A site made mostly of loops poses a mixed chemical problem: a binder must cover exposed hydrophobic side chains while also satisfying the backbone groups and charges beside them. This site, on a macro domain-containing protein from Thomasclavelia spiroformis, includes one face of a neighbouring helix as well.

Target sequence: MNYQHLTEVKLKAKYIIHAVGPIYRDGKHGEREILEAAYRNSLLLAKQYKLRSIAFPLISSGIYGYPYNEALEVAKETINKFLIDNDIDVYLVLYR

Starting antibody Fv: VH: EVQLVESGGGLVQPGGSLRLSCAASGFTFGDYDMNWVRQAPGKGLEWVSYIINPVNLKYYADSVKGRFTISRDNAKNSLYLQMNSLRAEDTAVYYCARDTKGFDGGYGGMIMEYWGQGTLVTVSS VL: DIVMTQSPLSLPVTPGEPASISCRSSQSLVNNAGRTFLDWYLQKPGQSPQLLIYLASNRASGVPDRFSGSGSGTDFTLKISRVEAEDVGVYYCMQDYGERTFGQGTRLEIK

A model of the two together, with the target as the first chain:
Amino acid sequence: MNYQHLTEVKLKAKYIIHAVGPIYRDGKHGEREILEAAYRNSLLLAKQYKLRSIAFPLISSGIYGYPYNEALEVAKETINKFLIDNDIDVYLVLYR
Amino acid sequence: EVQLVESGGGLVQPGGSLRLSCAASGFTFGDYDMNWVRQAPGKGLEWVSYIINPVNLKYYADSVKGRFTISRDNAKNSLYLQMNSLRAEDTAVYYCARDTKGFDGGYGGMIMEYWGQGTLVTVSS
Amino acid sequence: DIVMTQSPLSLPVTPGEPASISCRSSQSLVNNAGRTFLDWYLQKPGQSPQLLIYLASNRASGVPDRFSGSGSGTDFTLKISRVEAEDVGVYYCMQDYGERTFGQGTRLEIK
């Protein structure tokens, strides 16, 4: 599995994918599944457009309320699962 | 203009079944989560069921678990509630209500801003 | 389930006077980012419910400024600064932190 952690990077992008994660409530209303879908659908679009790379923020962390460590776990697990069968460079941009 | 129109209500005996429909128009139906809320005659509001898009997760109030099934058909802009093993206490007006979604994922916070007019279900011997 | 308790359940009001409705939740409605999942609805006679207040204190579109919401944590208040005849109906608080639950309703009537 091949991805990189970046502390706040400004990237020139060929395309912008609008990925929207959940508003976090009590964690029992599909927040994890919605967040996984946000990553998976974005990765599927990147594959459809034959992109060599894609970058993500930590989706739903911050003002959407998703706990940081859980959001990071979901991002890593979803990306790693996708990369088993797909050859694309994925950057996870973390704010410290 | 956002519109939600419920149908399928009627008189049914205890133990019977009904299927409610909610026809949506004026918005991109597949982008939104949807609810069923009911109100027994002369009583307060009770949330019944919620379906989350895009992952299609379904949630139910304890009073209806195992008897009711929420579903949707995004191609037909329609929400459904299959009600089985009906009881007298299920007698109510049933509303469909659009949850928040859209391009900010519901951050604006106005959930259930749009409601249908309701359809009456009467469960009586 | 989170229990929502309203008081009073019946509220007769003289036109032009203020009204206040209380709502209490059995647990906090605030998430990790400080967002409060409490809404108020009005159901006028013969109508579907309409959203009045969202996120405890924000007025929905088209709601007159005589309506205001306040509170945090577990205790919430809806105030009407000057009651008008068109305000008659049943007021419900609702929480969206857990599985959605409504208060019992407060029937506001003109004396």

Every structure and binding outcome here is a computer prediction, not a measurement. Residues are numbered sequentially along each chain, without an antibody numbering scheme. Each mutant is built on the best design so far, called the template.

## Proline in CDR-H3

What does heavy-chain Gly106→Pro do?

The predicted effect is negative. The glycine only brushes target Ile23, and proline makes no lasting contact. Nearby, heavy-chain Asp104 loses its backbone hydrogen bond to target Tyr64, and heavy-chain Tyr107 leaves target Ile63. Proline's restricted backbone may distort the loop.

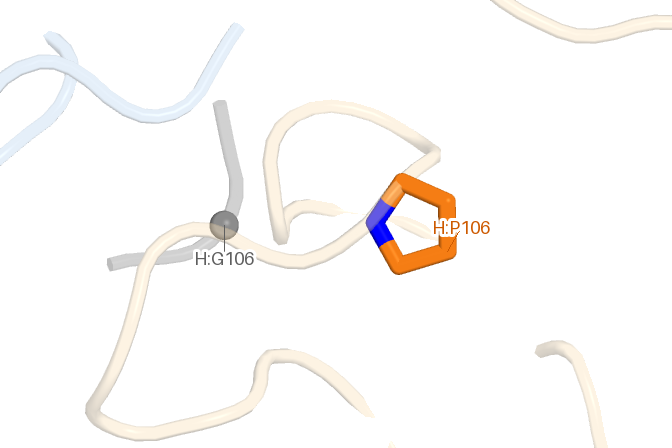
Heavy-chain Gly106→Pro, with the old binder overlaid on the new pose, the old residue gray and the new orange; target residues, blue in other close-ups, are too distant to appear. Here and below, any dashes link polar atoms that lie close in one sampled model; only those that persist from model to model count as bonds in the text.

## Two CDR-H3 aromatics

How does heavy-chain Phe103→Pro + Tyr107→Trp fare?

It comes out behind in the prediction. Position 103 loses its backbone hydrogen bond to target His18. Tyrosine 107 lies against target Ile23, Ile63 and Tyr64, whereas tryptophan sits against target Val20, Gly21 and Ile34 and hydrogen-bonds to the target backbone. New contacts need not add up to a gain, though neither change can be blamed alone.

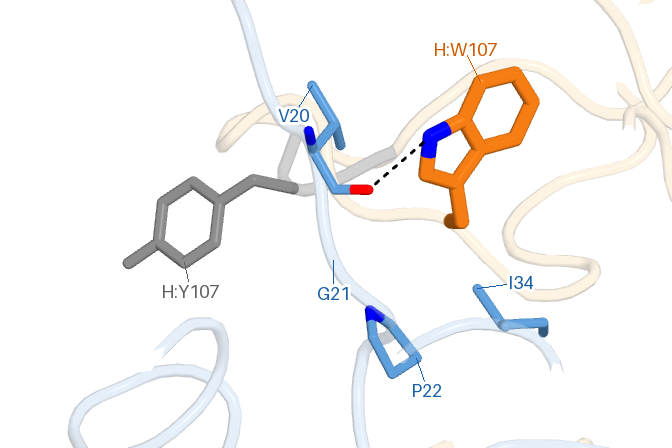
Heavy-chain Tyr107→Trp near target Val20, Gly21, Pro22 and Ile34, with the old binder overlaid on the new pose.

## Leucine at position 105

What follows from heavy-chain Gly105→Leu in CDR-H3?

This mutant is predicted to bind more weakly. Glycine grazes target Val20, Ile23 and Tyr64, but leucine finds no stable partner. Despite gains elsewhere, heavy-chain Asp104 and Tyr107 both lose hold of target Tyr64, suggesting that the added bulk displaces the loop.

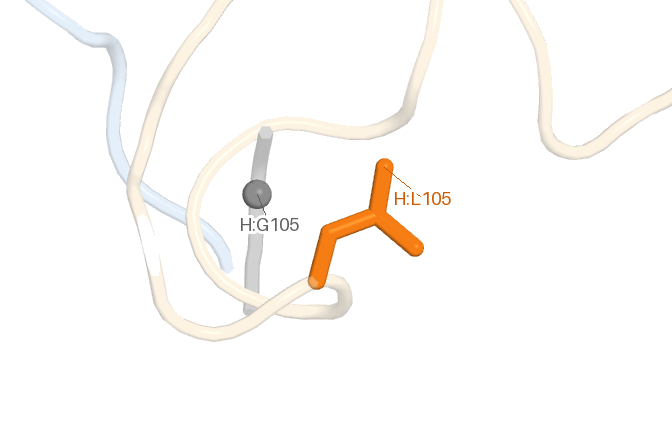
Heavy-chain Gly105→Leu, with the old binder overlaid on the new pose and no target residue near enough to draw.

## Changes in three loops

What comes of heavy-chain Val55→Met + light-chain Asn31→Glu + Asn32→Phe + Tyr97→Arg?

The predicted effect is strongly negative, and the mutant cannot be placed reliably on the target. In the template, heavy-chain Val55 meets target Ile34, light-chain Asn31 bonds to the backbone of target Tyr24, and light-chain Asn32 skims target Gly65 and Pro67. Light-chain Tyr97 rests against target Arg25 and Asp26. An arginine there might repel Arg25, but the changes are not tested separately.

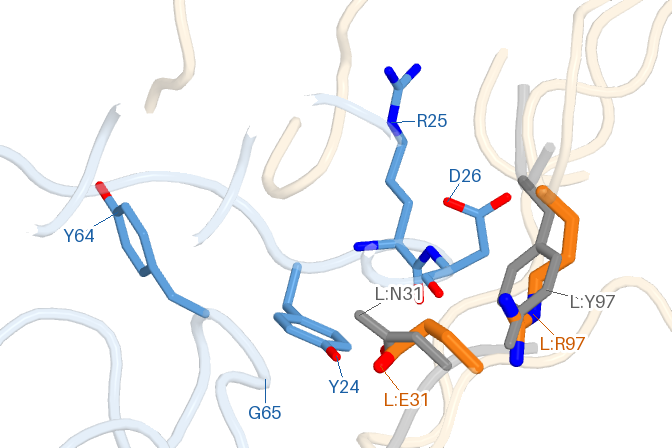
Light-chain Tyr97→Arg + Asn31→Glu, overlaid on the template's pose, with target Tyr24, Arg25, Asp26, Tyr64 and Gly65.

## Polar and charged replacements

Where does heavy-chain Tyr59→Asp + Gly106→Ser + Tyr107→Arg + light-chain Arg100→Lys land?

It comes out far behind in the prediction, with no dependable bound arrangement. Heavy-chain Tyr59 normally lies against target His29 and bonds to the backbone of target Gly30, while heavy-chain Tyr107 covers a hydrophobic patch. Replacing both rings with charges plausibly costs packing, although the serine and lysine, each near the target in the template, may contribute.

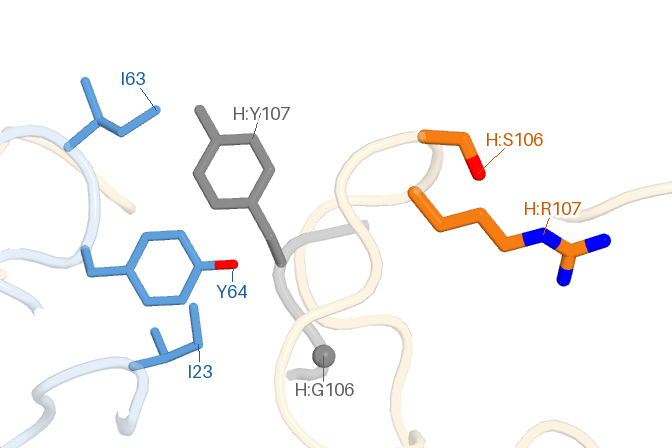
Heavy-chain Tyr107→Arg + Gly106→Ser, overlaid on the template's pose, with target Ile23, Ile63 and Tyr64.

## A ring in CDR-H2

How does heavy-chain Leu57→Phe compare with the template?

It is predicted to bind much worse. Leucine rests against target Glu33 on the helix, and with phenylalanine no convincing complex emerges. Both are hydrophobic, so the ring's size or shape is the likely difficulty.

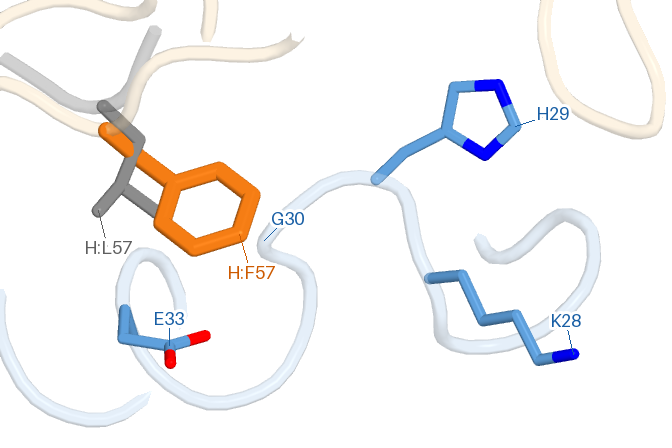
Heavy-chain Leu57→Phe with target Lys28, His29, Gly30 and Glu33.

## A longer acid

What does the extra methylene of heavy-chain Asp104→Glu do in CDR-H3?

The mutant is predicted to bind more weakly. Glutamate keeps the backbone hydrogen bond to target Tyr64 and adds packing there. However, heavy-chain Tyr107 shifts from target Ile63 and Tyr64 toward Val20 and Gly21, and light-chain Arg35 leaves target Ile23. Even a conservative change seems able to rearrange its neighbours.

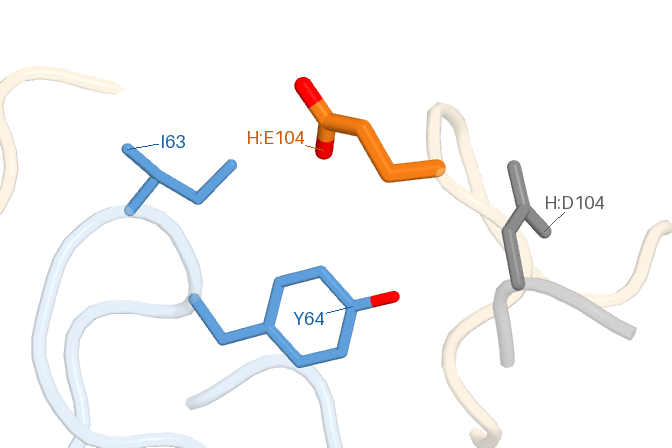
Heavy-chain Asp104→Glu beside target Ile63 and Tyr64, with the old binder overlaid on the new pose.

## Charges in CDR-L3

What is the effect of light-chain Asp96→Tyr + Arg100→Glu?

The prediction is about level, so the template stays. Position 96 loses its salt bridge to target Arg25 but keeps its backbone hydrogen bond. Glutamate at 100 replaces a positive charge near Arg25 and forms its own salt bridge, which may offset the loss.

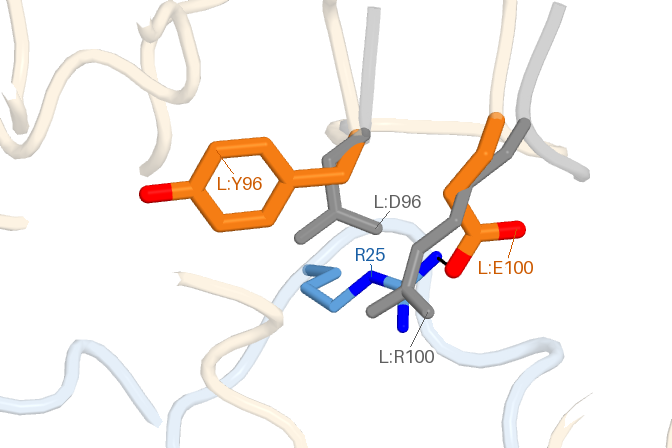
Light-chain Asp96→Tyr + Arg100→Glu with target Arg25.

## A pair in CDR-H2

How does heavy-chain Pro54→Ile + Asn56→Asp fare?

It comes out ahead in the prediction, and both changes enter the template. Proline has no lasting target contact, whereas isoleucine nestles against target Ile34 and Ala37, a nonpolar helix surface suited to an aliphatic side chain. Position 56 makes no steady contact in either form. Isoleucine is the likelier contributor, but it is not tested alone, and CDR-H3 contacts also shift.

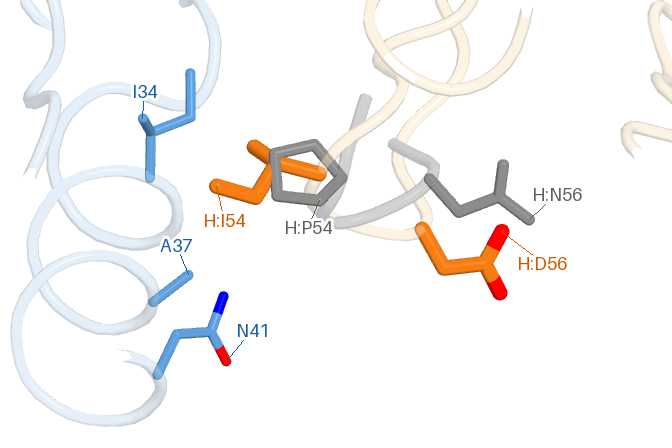
Heavy-chain Pro54→Ile + Asn56→Asp with target Ile34, Ala37 and Asn41.

## Neighbours in CDR-L3

What happens with light-chain Gly98→Pro + Glu99→His?

This mutant is predicted to bind far more weakly, and its placement is uncertain. In the template, the glycine lightly touches target Asp26 and His29, while the glutamate lies against His29 and bonds to it through its own backbone. Proline may forbid the turn this requires, though the histidine could also matter.

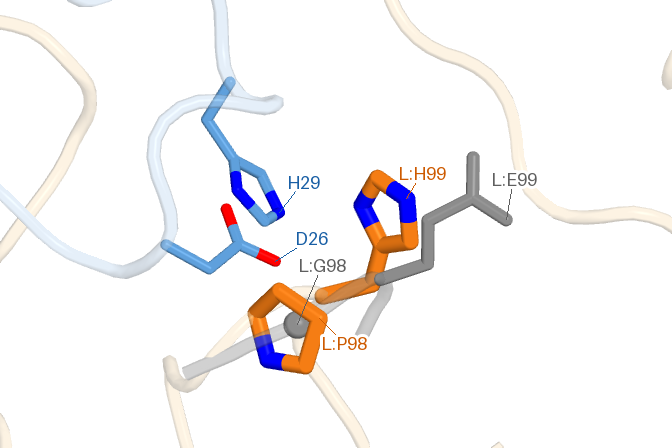
Light-chain Gly98→Pro + Glu99→His with target Asp26 and His29.

## Nonpolar residues in CDR-H3

What does heavy-chain Lys101→Met + Gly108→Val bring?

The predicted effect is negative. Neither residue at 101 engages the target steadily. Valine at 108 loses glycine's backbone hydrogen bond to target Arg25 and only grazes target Ile23. A β-branched side chain may suit this backbone poorly, but the pairing leaves that unproven.

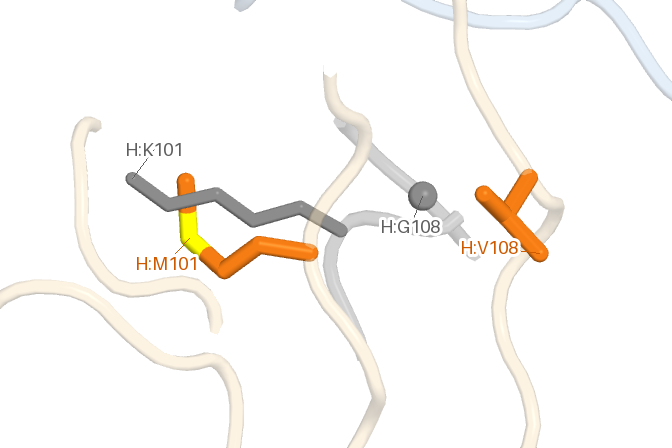
Heavy-chain Gly108→Val + Lys101→Met, with the old binder overlaid on the new pose and no target residue within drawing range.

## Changes on both chains

Where does heavy-chain Phe103→Tyr + Gly108→Ala + light-chain Arg35→Tyr + Gly98→His land?

It is predicted to bind more tightly and becomes the template. Heavy-chain Tyr103 reaches target Ile23, where the template's phenylalanine has no stable contact, and heavy-chain Ala108 keeps the backbone bond to target Arg25. Light-chain position 35 trades a hydrogen bond to the backbone of target Ile63 for packing against target Ile23 and Tyr64. Light-chain His98 turns glycine's faint contacts into hydrogen bonds with target Asp26 and His29. Aromatic cover and polar pairing may both help, but the credit belongs to the set.

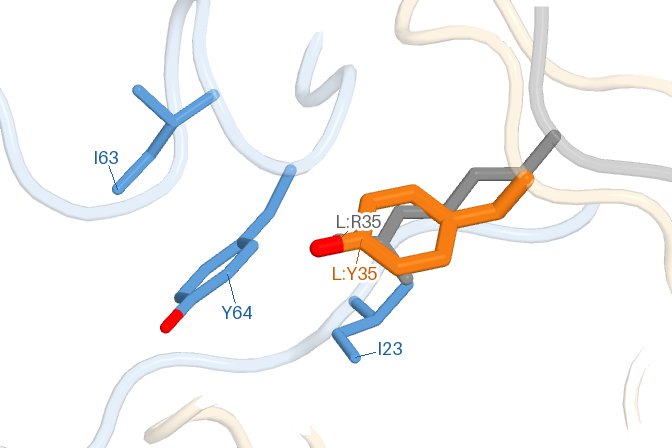
Light-chain Arg35→Tyr with target Ile23, Ile63 and Tyr64.

## Aspartate at position 105

How does heavy-chain Gly105→Asp behave in this template?

It is predicted to bind worse. Aspartate only skims target Val20 and Tyr64, and the backbone hydrogen bonds from heavy-chain positions 104 and 105 to Tyr64 disappear. Heavy-chain Tyr103 also leaves target Ile23. Since leucine falls behind here too, glycine's small size or flexibility probably matters.

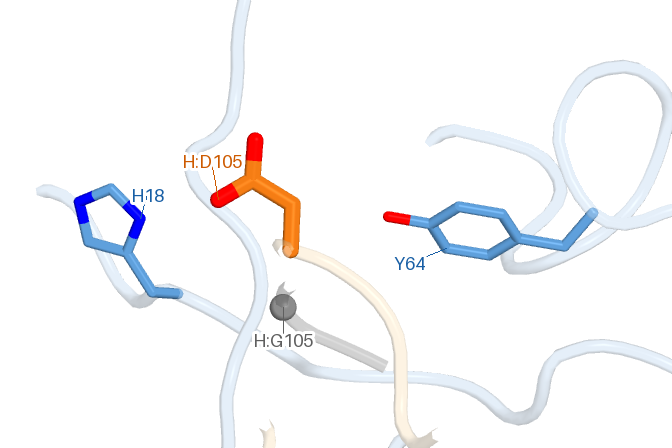
Heavy-chain Gly105→Asp with target His18 and Tyr64.

## From acid to amide

What does light-chain Asp96→Asn do in CDR-L3?

The mutant comes out behind in the prediction. Asparagine retains the backbone hydrogen bond to target Arg25 but cannot form the salt bridge, and heavy-chain Tyr103 slips off target Ile23. Together with the level result when the acid moves to light-chain position 100, this suggests that Arg25 needs a negative partner nearby.

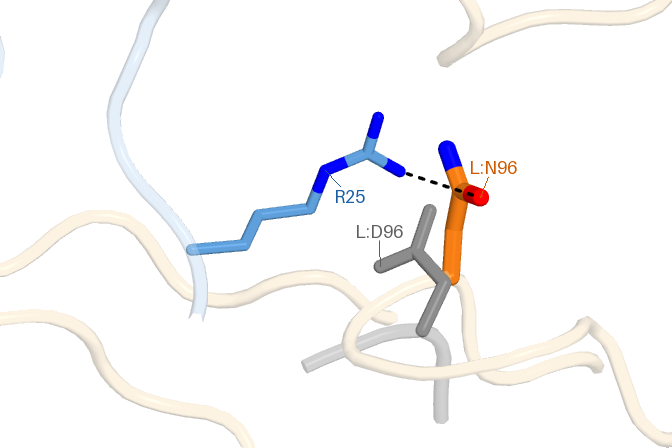
Light-chain Asp96→Asn with target Arg25.

## A ring at position 110

What comes of heavy-chain Met110→Phe in CDR-H3?

The predicted effect is positive, and the change is kept. Methionine only brushes target Arg25, while phenylalanine lies against both Ile23 and Arg25. A flat ring plausibly suits the isoleucine and the arginine's long side chain. No other contacts change, which supports a local explanation.

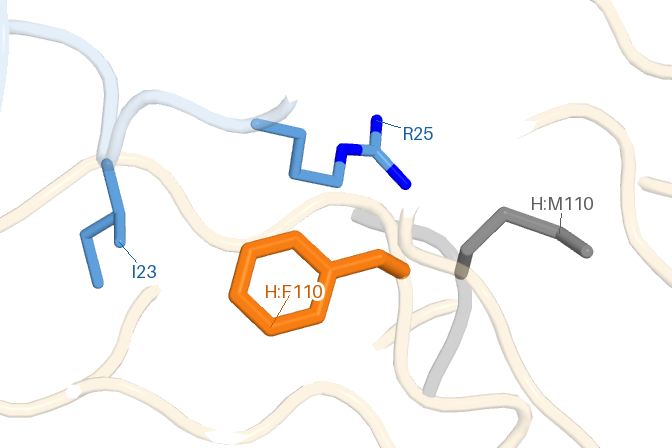
Heavy-chain Met110→Phe with target Ile23 and Arg25.

## What this target wants

The best design carries heavy-chain Pro54→Ile + Asn56→Asp + Phe103→Tyr + Gly108→Ala + Met110→Phe and light-chain Arg35→Tyr + Gly98→His. It is predicted to bind far better than the start, with moderate confidence in the modelled interface.

Final design: VH: EVQLVESGGGLVQPGGSLRLSCAASGFTFGDYDMNWVRQAPGKGLEWVSYIINIVDLKYYADSVKGRFTISRDNAKNSLYLQMNSLRAEDTAVYYCARDTKGYDGGYAGFIMEYWGQGTLVTVSS VL: DIVMTQSPLSLPVTPGEPASISCRSSQSLVNNAGYTFLDWYLQKPGQSPQLLIYLASNRASGVPDRFSGSGSGTDFTLKISRVEAEDVGVYYCMQDYHERTFGQGTRLEIK

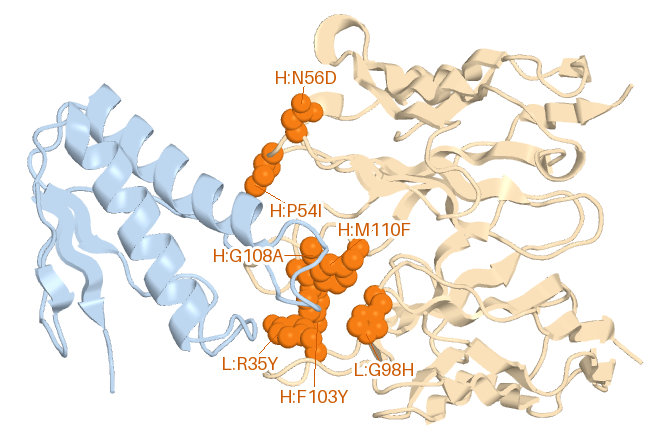
The whole final complex, with the target pale blue, the binder pale orange and side chains that differ from the start as orange spheres.

The predictions favor aromatic side chains around target Ile23, supplied by heavy-chain Tyr103 and Phe110 and light-chain Tyr35 and Phe37. At target Arg25 they favor an acid, here light-chain Asp96, with rings such as light-chain Tyr97 alongside. Target Asp26, His29 and Gly30 are met by the hydrogen-bonding rings of light-chain His98 and heavy-chain Tyr59, while the helix takes aliphatic side chains at heavy-chain 54, 55 and 57. Backbone matters too: heavy-chain residues 104 to 106 bond to target Tyr64, and heavy-chain Tyr107 pairs with the backbone of target Gly21 and Ile23.

The predictions argue against replacing heavy-chain Gly105, lengthening Asp104, or placing proline at 106 or phenylalanine at 57 of that chain. Proline at heavy-chain 103 or light-chain 98, valine at heavy-chain 108 and charges in place of interface tyrosines are also suspect, though tested only in combinations. The favored binder keeps a counter-charge beside target Arg25 and adds packing while preserving the backbone bonds of CDR-H3.